# Side-chain swaps in a minibinder against a Ruminococcus DUF6673 protein

The target was a DUF6673 family protein from Ruminococcus.

Target sequence: MDEINWKTYGVDAESAAFWDKYNAAVKNAVEREKEASPKLESDKIRKYCNDFRIFYADLIGEENAKAVLSDVPDNKRCFDAVYASLLRCIHDQKAEANRRIAGILLKYAPKTRGNGNAAPTV

Starting minibinder sequence: MIEIMLKLDMTFVNLTSGGNGISNDAIIDTLIRIAKDHVKEKKQDASDVESIVDFVDVLLQENNYTKRQVKYYTSKMRRELRKAL

A model of the two together, with the target as the first chain:
Amino acid sequence: MDEINWKTYGVDAESAAFWDKYNAAVKNAVEREKEASPKLESDKIRKYCNDFRIFYADLIGEENAKAVLSDVPDNKRCFDAVYASLLRCIHDQKAEANRRIAGILLKYAPKTRGNGNAAPTV
Amino acid sequence: MIEIMLKLDMTFVNLTSGGNGISNDAIIDTLIRIAKDHVKEKKQDASDVESIVDFVDVLLQENNYTKRQVKYYTSKMRRELRKAL
């Protein structure tokens, strides 16, 4: 499967609008999980993958979700990999934001808490 | 499933983004407790447990855990989550 460029689909961990879409998509996914679980393993896997298809459609729109998932089979590991790549994008954006803050602090003056990213407590 | 994966990810990021003081054992024990409660509450099965463990495997690999650490912690998580089945 090709690497997904989530940023082009509007994934922006510093955007309130993105988090509104993410939270809504998660809320809808939670509602879907309240339905009775299938008994057959094959049906459980199909539901798992389909719940992600709907989640991405809610998050980035149906056309974009279809494009992102076009080559992804109904396989749990494949869908786990797609979701992990989304979370990696979010983590990378948060890490870049933290580096900008740390760079600002280091450029101006050291603080009693040491380097900016290693400070305890949030 | 999306909910628990997000919850585990957000918990991991929160515990590690503070940068110090918390051991890997404590981080993983916290993730295990959260996942175990979820498995019990949602009455998940062995397939769901494997899905959670596979996700944590990916999470740890993405955060520079050694192969031995990943194997050790995911094996521990699998054992504990299976107790909730």

All structures and binding outcomes described here were computed predictions, and none was measured in an experiment.

## Step 1: Gly18Pro

Swapping the binder's Gly18 for proline gave a variant that came out behind the starting design in the prediction. The glycine lay in a loop and had no lasting contact with the target, while the variant could not be placed on the target reliably. Proline may have restricted a loop that needed flexibility, but the contacts could not confirm this. The starting design remained the incumbent, the best design so far.

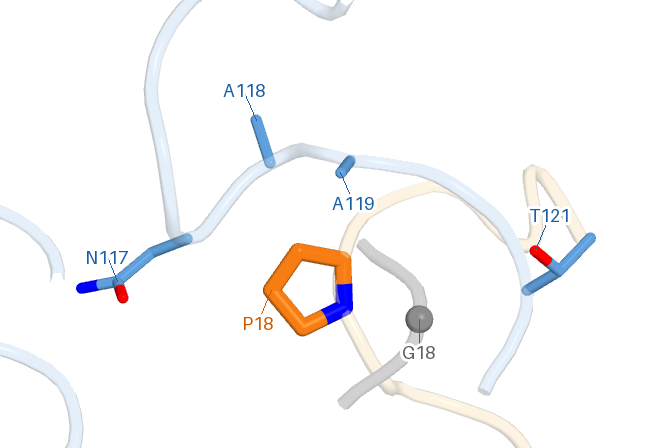
Gly18Pro, with the variant overlaid on the earlier pose, showing the old residue in gray, the new one in orange and target Asn117, Ala118, Ala119 and Thr121 in blue. These views use one predicted model apiece and draw its polar contacts as dashes; only those that persist from model to model count as bonds in the text.

## Step 2: Asp54Phe

Asp54Phe, in the binder's helix 3, finished level with the incumbent and was not kept. The aspartate had only grazed target Asp80, whereas the ring lay against target Asp80, Ala81 and Ala84. The binder shifted, gaining polar links to target Tyr48, Lys76 and Arg77 while helix 1 lost packing against target Tyr48, Leu87 and His91. These changes may have cancelled out.

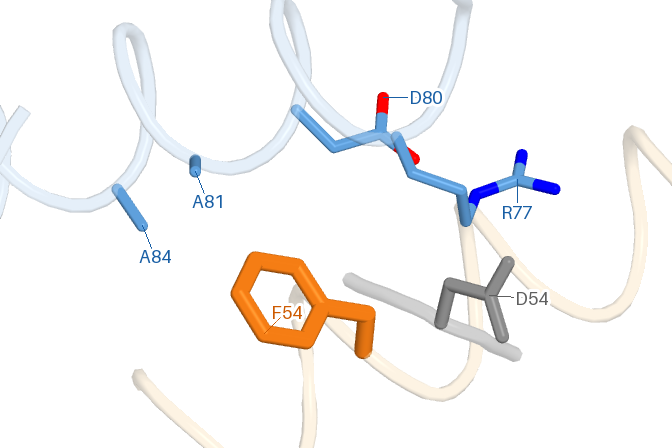
Asp54Phe beside target Arg77, Asp80, Ala81 and Ala84.

## Step 3: Asn63Phe

Asn63Phe came out far ahead in the prediction and became the incumbent. The asparagine, late in helix 3, had made no consistent contact, but the phenylalanine rested against target Leu87, Arg88 and His91. An aromatic ring suits a leucine, a histidine ring and the hydrocarbon stem of an arginine, so covering this patch probably drove the gain. Helix 1 also adjusted, with binder Met5 reaching target Phe52 and binder Leu6 leaving target Tyr22.

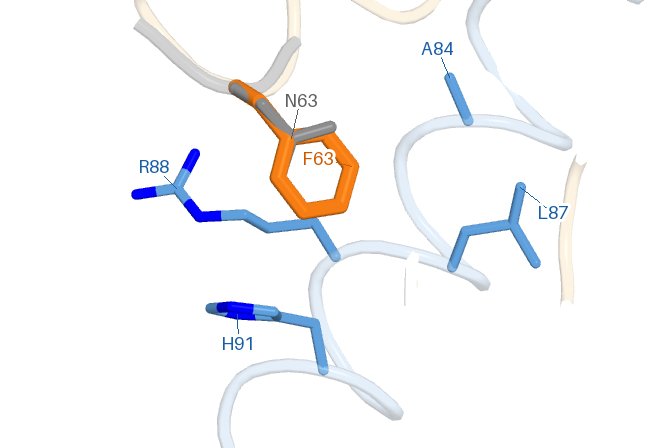
Asn63Phe with target Ala84, Leu87, Arg88 and His91, the old binder overlaid on the new pose.

## Step 4: Asp9Leu

With Asp9Leu in helix 1, the design fell far behind and was set aside. Both side chains lay against target Tyr83 and Leu87, but only aspartate hydrogen-bonded to Tyr83. Although helix 1 picked up some packing elsewhere, binder Met5 lost target Phe52 and binder Phe63 lost target Leu87. Leucine is chemically suited to such neighbors, so its somewhat greater bulk may have been the problem.

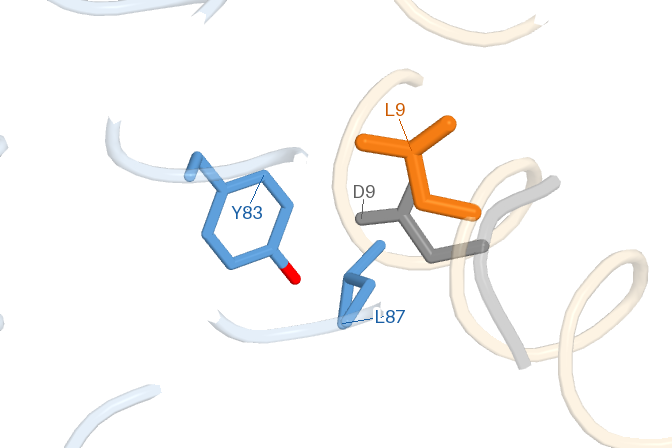
Asp9Leu next to target Tyr83 and Leu87.

## Step 5: Phe55Tyr

Phe55Tyr left the prediction essentially unchanged, and the incumbent stood. Either ring at this helix 3 position sat against target Asp80 and Tyr83. The added hydroxyl found no hydrogen-bond partner on the target, which suggested that the ring itself did the work.

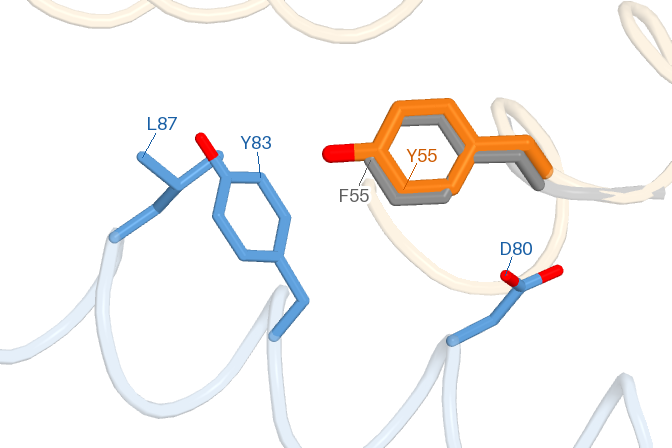
Phe55Tyr among target Asp80, Tyr83 and Leu87.

## Step 6: Leu59Tyr and Glu62His

Together, the helix 3 swaps Leu59Tyr and Glu62His came out far behind and were dropped. Tyr59 pressed on target Leu87, which the leucine had only brushed. His62 kept a backbone hydrogen bond with target Arg88 but lost the glutamate's salt bridge to it, and its packing moved toward target Ala81. Binder Thr16 and Ser17 also gave up contacts with target His91. Either swap, or both, could have been responsible.

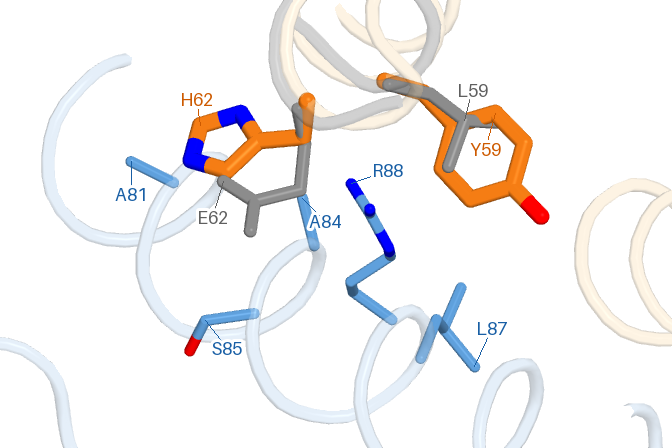
Leu59Tyr and Glu62His with target Ala81, Ala84, Ser85, Leu87 and Arg88.

## Step 7: Asp9Tyr and Asp57Glu

The pair Asp9Tyr and Asp57Glu landed behind the incumbent, and neither was retained. In helix 3, Glu57 preserved the salt bridge to target Arg77. Tyr9 left target Tyr83, reached target His91 and hydrogen-bonded to the backbone of target Leu87, while binder Met5 again lost target Phe52. Crowding at position 9 was a plausible cause, though the swaps were not tested separately.

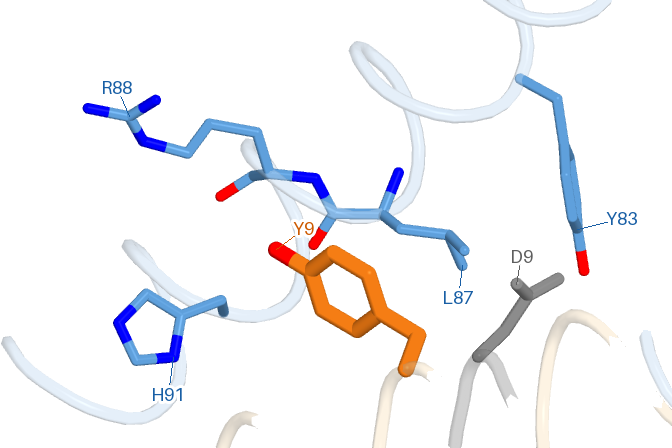
Asp9Tyr beside target Tyr83, Leu87, Arg88 and His91.

## Step 8: Asp54Asn

Asp54Asn tied with the incumbent, which stayed in place. Like the aspartate, the asparagine only skimmed target Arg77 and Asp80. Removing a charge so loosely engaged with the target appeared to matter little.

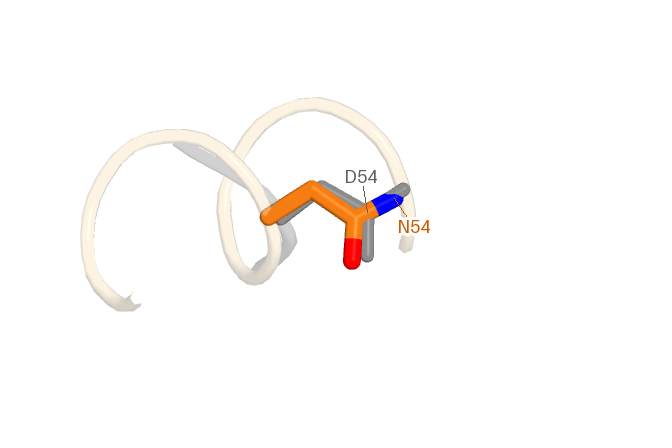
Asp54Asn, with no target residue near enough to be drawn.

## Step 9: Val58Leu

The prediction put Val58Leu far behind, so valine stayed. From helix 3, valine had fitted against target Arg77, Asp80 and Ala81, and leucine lost the Arg77 contact. The salt bridges from binder Asp57 to target Arg77 and from binder Glu62 to target Arg88 disappeared as well. Leucine branches farther from the backbone than valine, and that shape may have disturbed the seating of the helix.

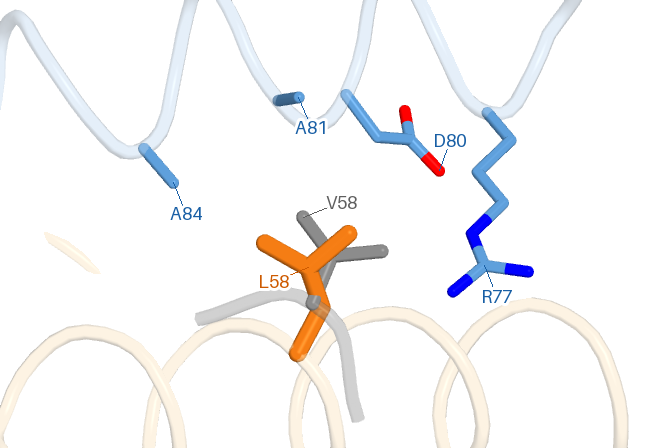
Val58Leu facing target Arg77, Asp80, Ala81 and Ala84.

## Step 10: Gln61Tyr

Gln61Tyr came out even and was not adopted. Glutamine and tyrosine alike made only glancing contact with target Arg77. This helix 3 position seemed to lie on the rim of the interface, where a ring had little to cover.

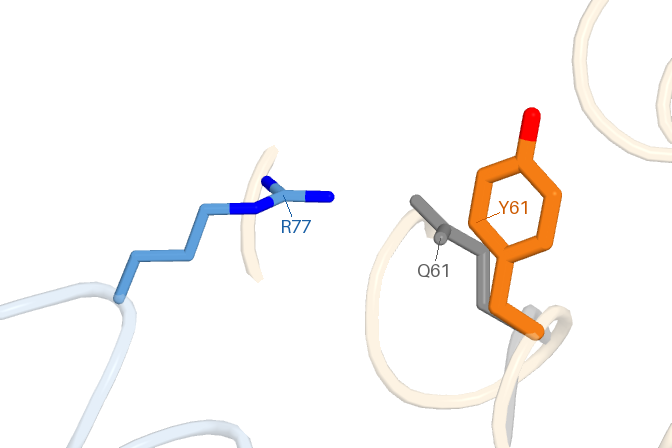
Gln61Tyr near target Arg77.

## Step 11: Asn14Tyr

Asn14Tyr, in helix 1, fell behind in the prediction and was discarded. The asparagine had lightly touched target Lys94, and the tyrosine found no stable partner. Binder Thr16 lost a hydrogen bond to target His91, while binder Met10 gained packing with target Tyr22. These small changes did not clearly explain the setback.

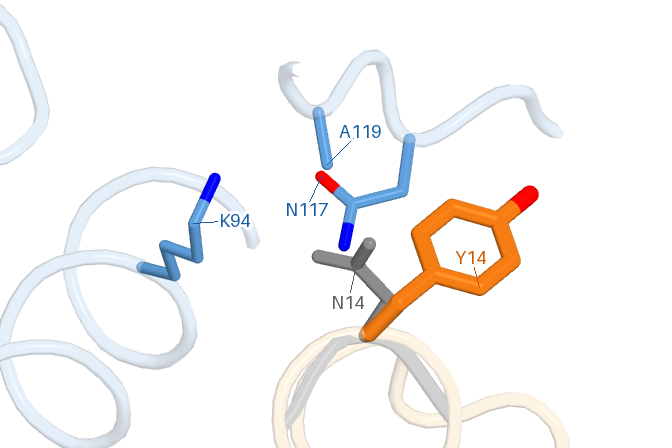
Asn14Tyr with target Lys94, Asn117 and Ala119.

## Step 12: Met5Val and Gln61Trp

Combining Met5Val with Gln61Trp put the design far ahead, and both swaps passed into the new incumbent. In helix 1, Val5 retained the methionine's contacts with target Tyr48 and Phe52 and added target Tyr83. Nearby, binder Ile2, Glu3 and Leu6 gained packing against target Ala29, Glu33 and Phe55, respectively. Trp61, like the glutamine, hardly reached target Arg77. The pattern suggested that compact valine let helix 1 settle among the target's aromatic rings, but neither swap was tried alone, so the gain belonged to the pair.

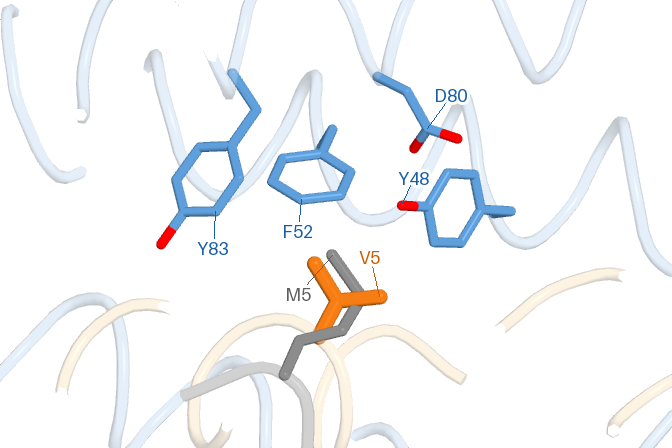
Met5Val among target Tyr48, Phe52, Asp80 and Tyr83.

## Step 13: Met1Tyr

Met1Tyr came out far behind and was not carried forward. At the binder's N terminus, tyrosine maintained the backbone hydrogen bond with target Glu33 and the contact with target Tyr48, and it also reached target Lys44. However, binder Val5 lost target Phe52. The ring may have gained a peripheral contact at the expense of more valuable hydrophobic packing.

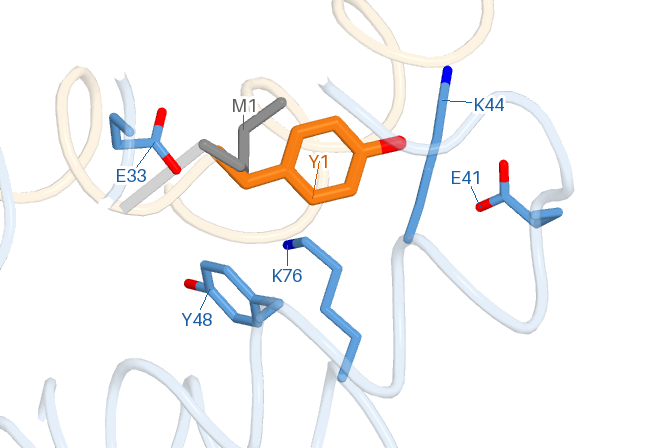
Met1Tyr with target Glu33, Glu41, Lys44, Tyr48 and Lys76.

## Step 14: Val13Leu

Val13Leu ran level with the incumbent and did not replace it. This helix 1 valine had touched target Leu87, His91 and Lys94, whereas leucine lay against target Ile90 and His91. Binder Ser17 lost its packing with that histidine. One aliphatic arrangement apparently served about as well as the other.

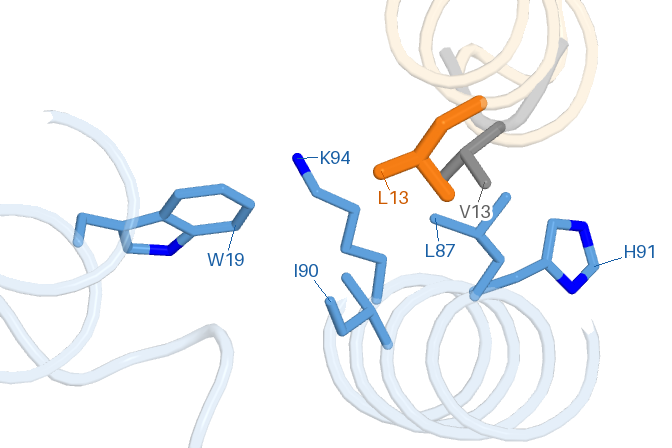
Val13Leu amid target Trp19, Leu87, Ile90, His91 and Lys94.

## Step 15: Glu62Tyr

Glu62Tyr came out neither ahead nor behind, and glutamate was retained. Tyrosine still covered target Ala84 and Ser85 and kept the backbone hydrogen bond with target Arg88, while trading packing against Arg88 for target Ala81. In this incumbent the glutamate no longer showed a salt bridge to Arg88, which may explain why its charge was dispensable.

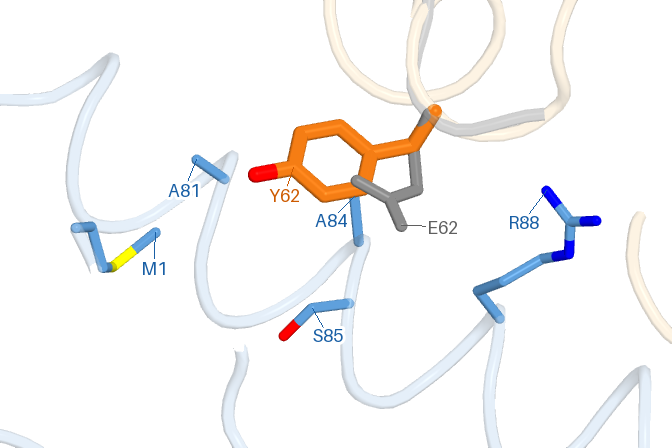
Glu62Tyr alongside target Ala81, Ala84, Ser85 and Arg88.

## Step 16: Asp9Gly

Asp9Gly moved ahead in the prediction and became the incumbent. Glycine gave up the aspartate's hydrogen bonds to target Tyr22 and Tyr83 and made only faint contact with target Tyr83 and Leu87. Meanwhile, binder Leu6 gained packing against target Phe52. Taken with the leucine and tyrosine variants, this suggested that room at position 9 was worth more than side-chain contacts. Glycine may also have avoided the cost of partly burying a charge.

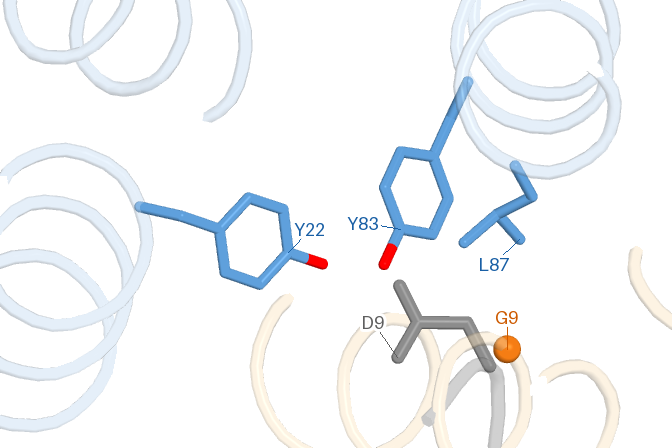
Asp9Gly opposite target Tyr22, Tyr83 and Leu87.

## Step 17: Val58Glu and Phe63Val

Val58Glu and Phe63Val together finished level, leaving the incumbent unchanged. Glu58 stayed against target Asp80 and Ala81 but lost target Arg77, and binder Asp57 lost its salt bridge there too. Val63 retained none of the ring's contacts with target Leu87, Arg88 and His91. Binder Phe55 and Leu59 closed onto target Leu87 instead and may have compensated, although the contacts did not fully account for the tie.

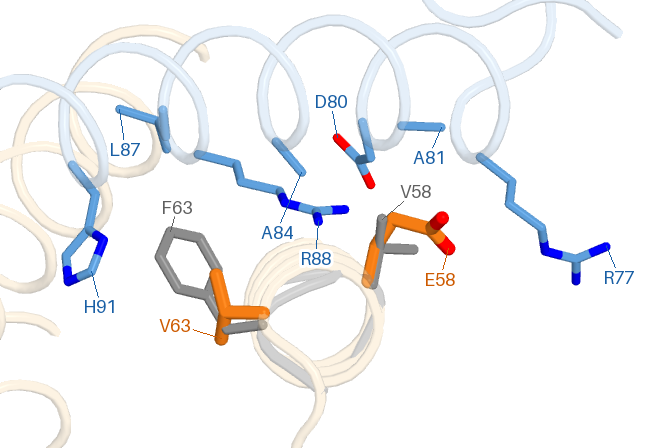
Val58Glu and Phe63Val with target Arg77, Asp80, Ala81, Leu87, Arg88 and His91.

## Step 18: Glu3Tyr

Glu3Tyr made no appreciable difference to the prediction and was left out. Near the start of helix 1, tyrosine preserved the contact with target Val30 and the backbone hydrogen bond with target Glu33. It removed a negative charge close to Glu33 but also lost packing against that residue, so the effects may have offset each other.

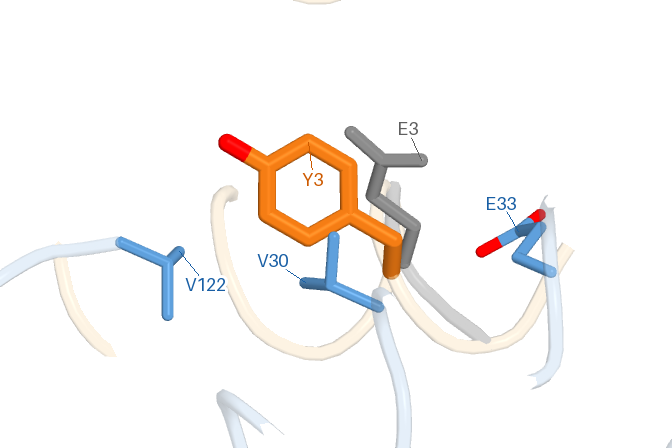
Glu3Tyr near target Val30, Glu33 and Val122.

## Step 19: Asn14Asp and Ser51Asp

The variant carrying Asn14Asp and Ser51Asp drew even with the incumbent and was not kept. Asp14 formed a salt bridge with target Lys94. In helix 3, Asp51 replaced the serine's hydrogen bonds to target Lys76 with a salt bridge, but sat close to the similarly charged target Glu41. Binder Asp45 and Ser47 lost their links to target Lys44 and Glu41, respectively. Repulsion and lost contacts probably balanced the new attractions.

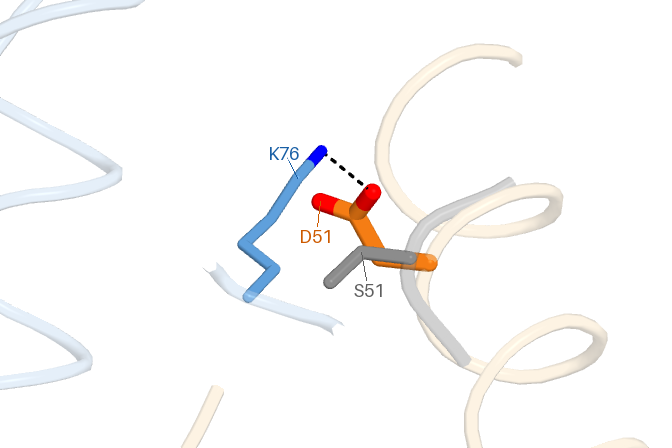
Ser51Asp beside target Lys76.

## The final design

The best design was the incumbent from step 16, which carried Met5Val, Asp9Gly, Gln61Trp and Asn63Phe. It came out far ahead of the starting design in the prediction, and its interface was modelled with confidence.

Final sequence: MIEIVLKLGMTFVNLTSGGNGISNDAIIDTLIRIAKDHVKEKKQDASDVESIVDFVDVLLWEFNYTKRQVKYYTSKMRRELRKAL

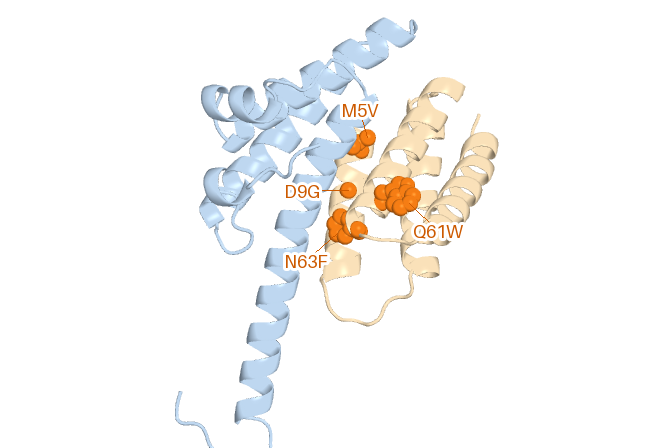
The final complex, with the target in pale blue, the binder in pale orange and the side chains that differ from the start as orange spheres.

## What this target wants from a binder

The predictions favored a closely fitted, largely hydrophobic helix 1. Binder Ile2, Val5, Leu6 and Met10 covered a surface rich in aromatic residues, including target Trp19, Tyr22, Tyr48, Phe52, Phe55 and Tyr83, while the binder's N-terminal backbone hydrogen-bonded to target Glu33. Glycine was the best residue tried at position 9, and either valine or leucine served at position 13. Valine at position 5 was favored in combination with Trp61.

On helix 3, the predictions favored an aromatic ring at position 55 against target Asp80 and Tyr83, and valine over leucine at position 58. Phenylalanine at position 63, covering target Leu87, Arg88 and His91, was much preferred to asparagine, although valine there held level when paired with Glu58. Around this packing, binder Asp45, Asp48, Ser51 and Asp57 supplied polar partners for target Lys44, Lys76 and Arg77.

The swaps to avoid, by these predictions, were larger side chains at binder position 9, tyrosine at 1 or 14, proline at 18, leucine at 58, and Tyr59 combined with His62. Extra rings or salt bridges brought no reliable gain in predicted binding, particularly when neighboring contacts were lost in exchange.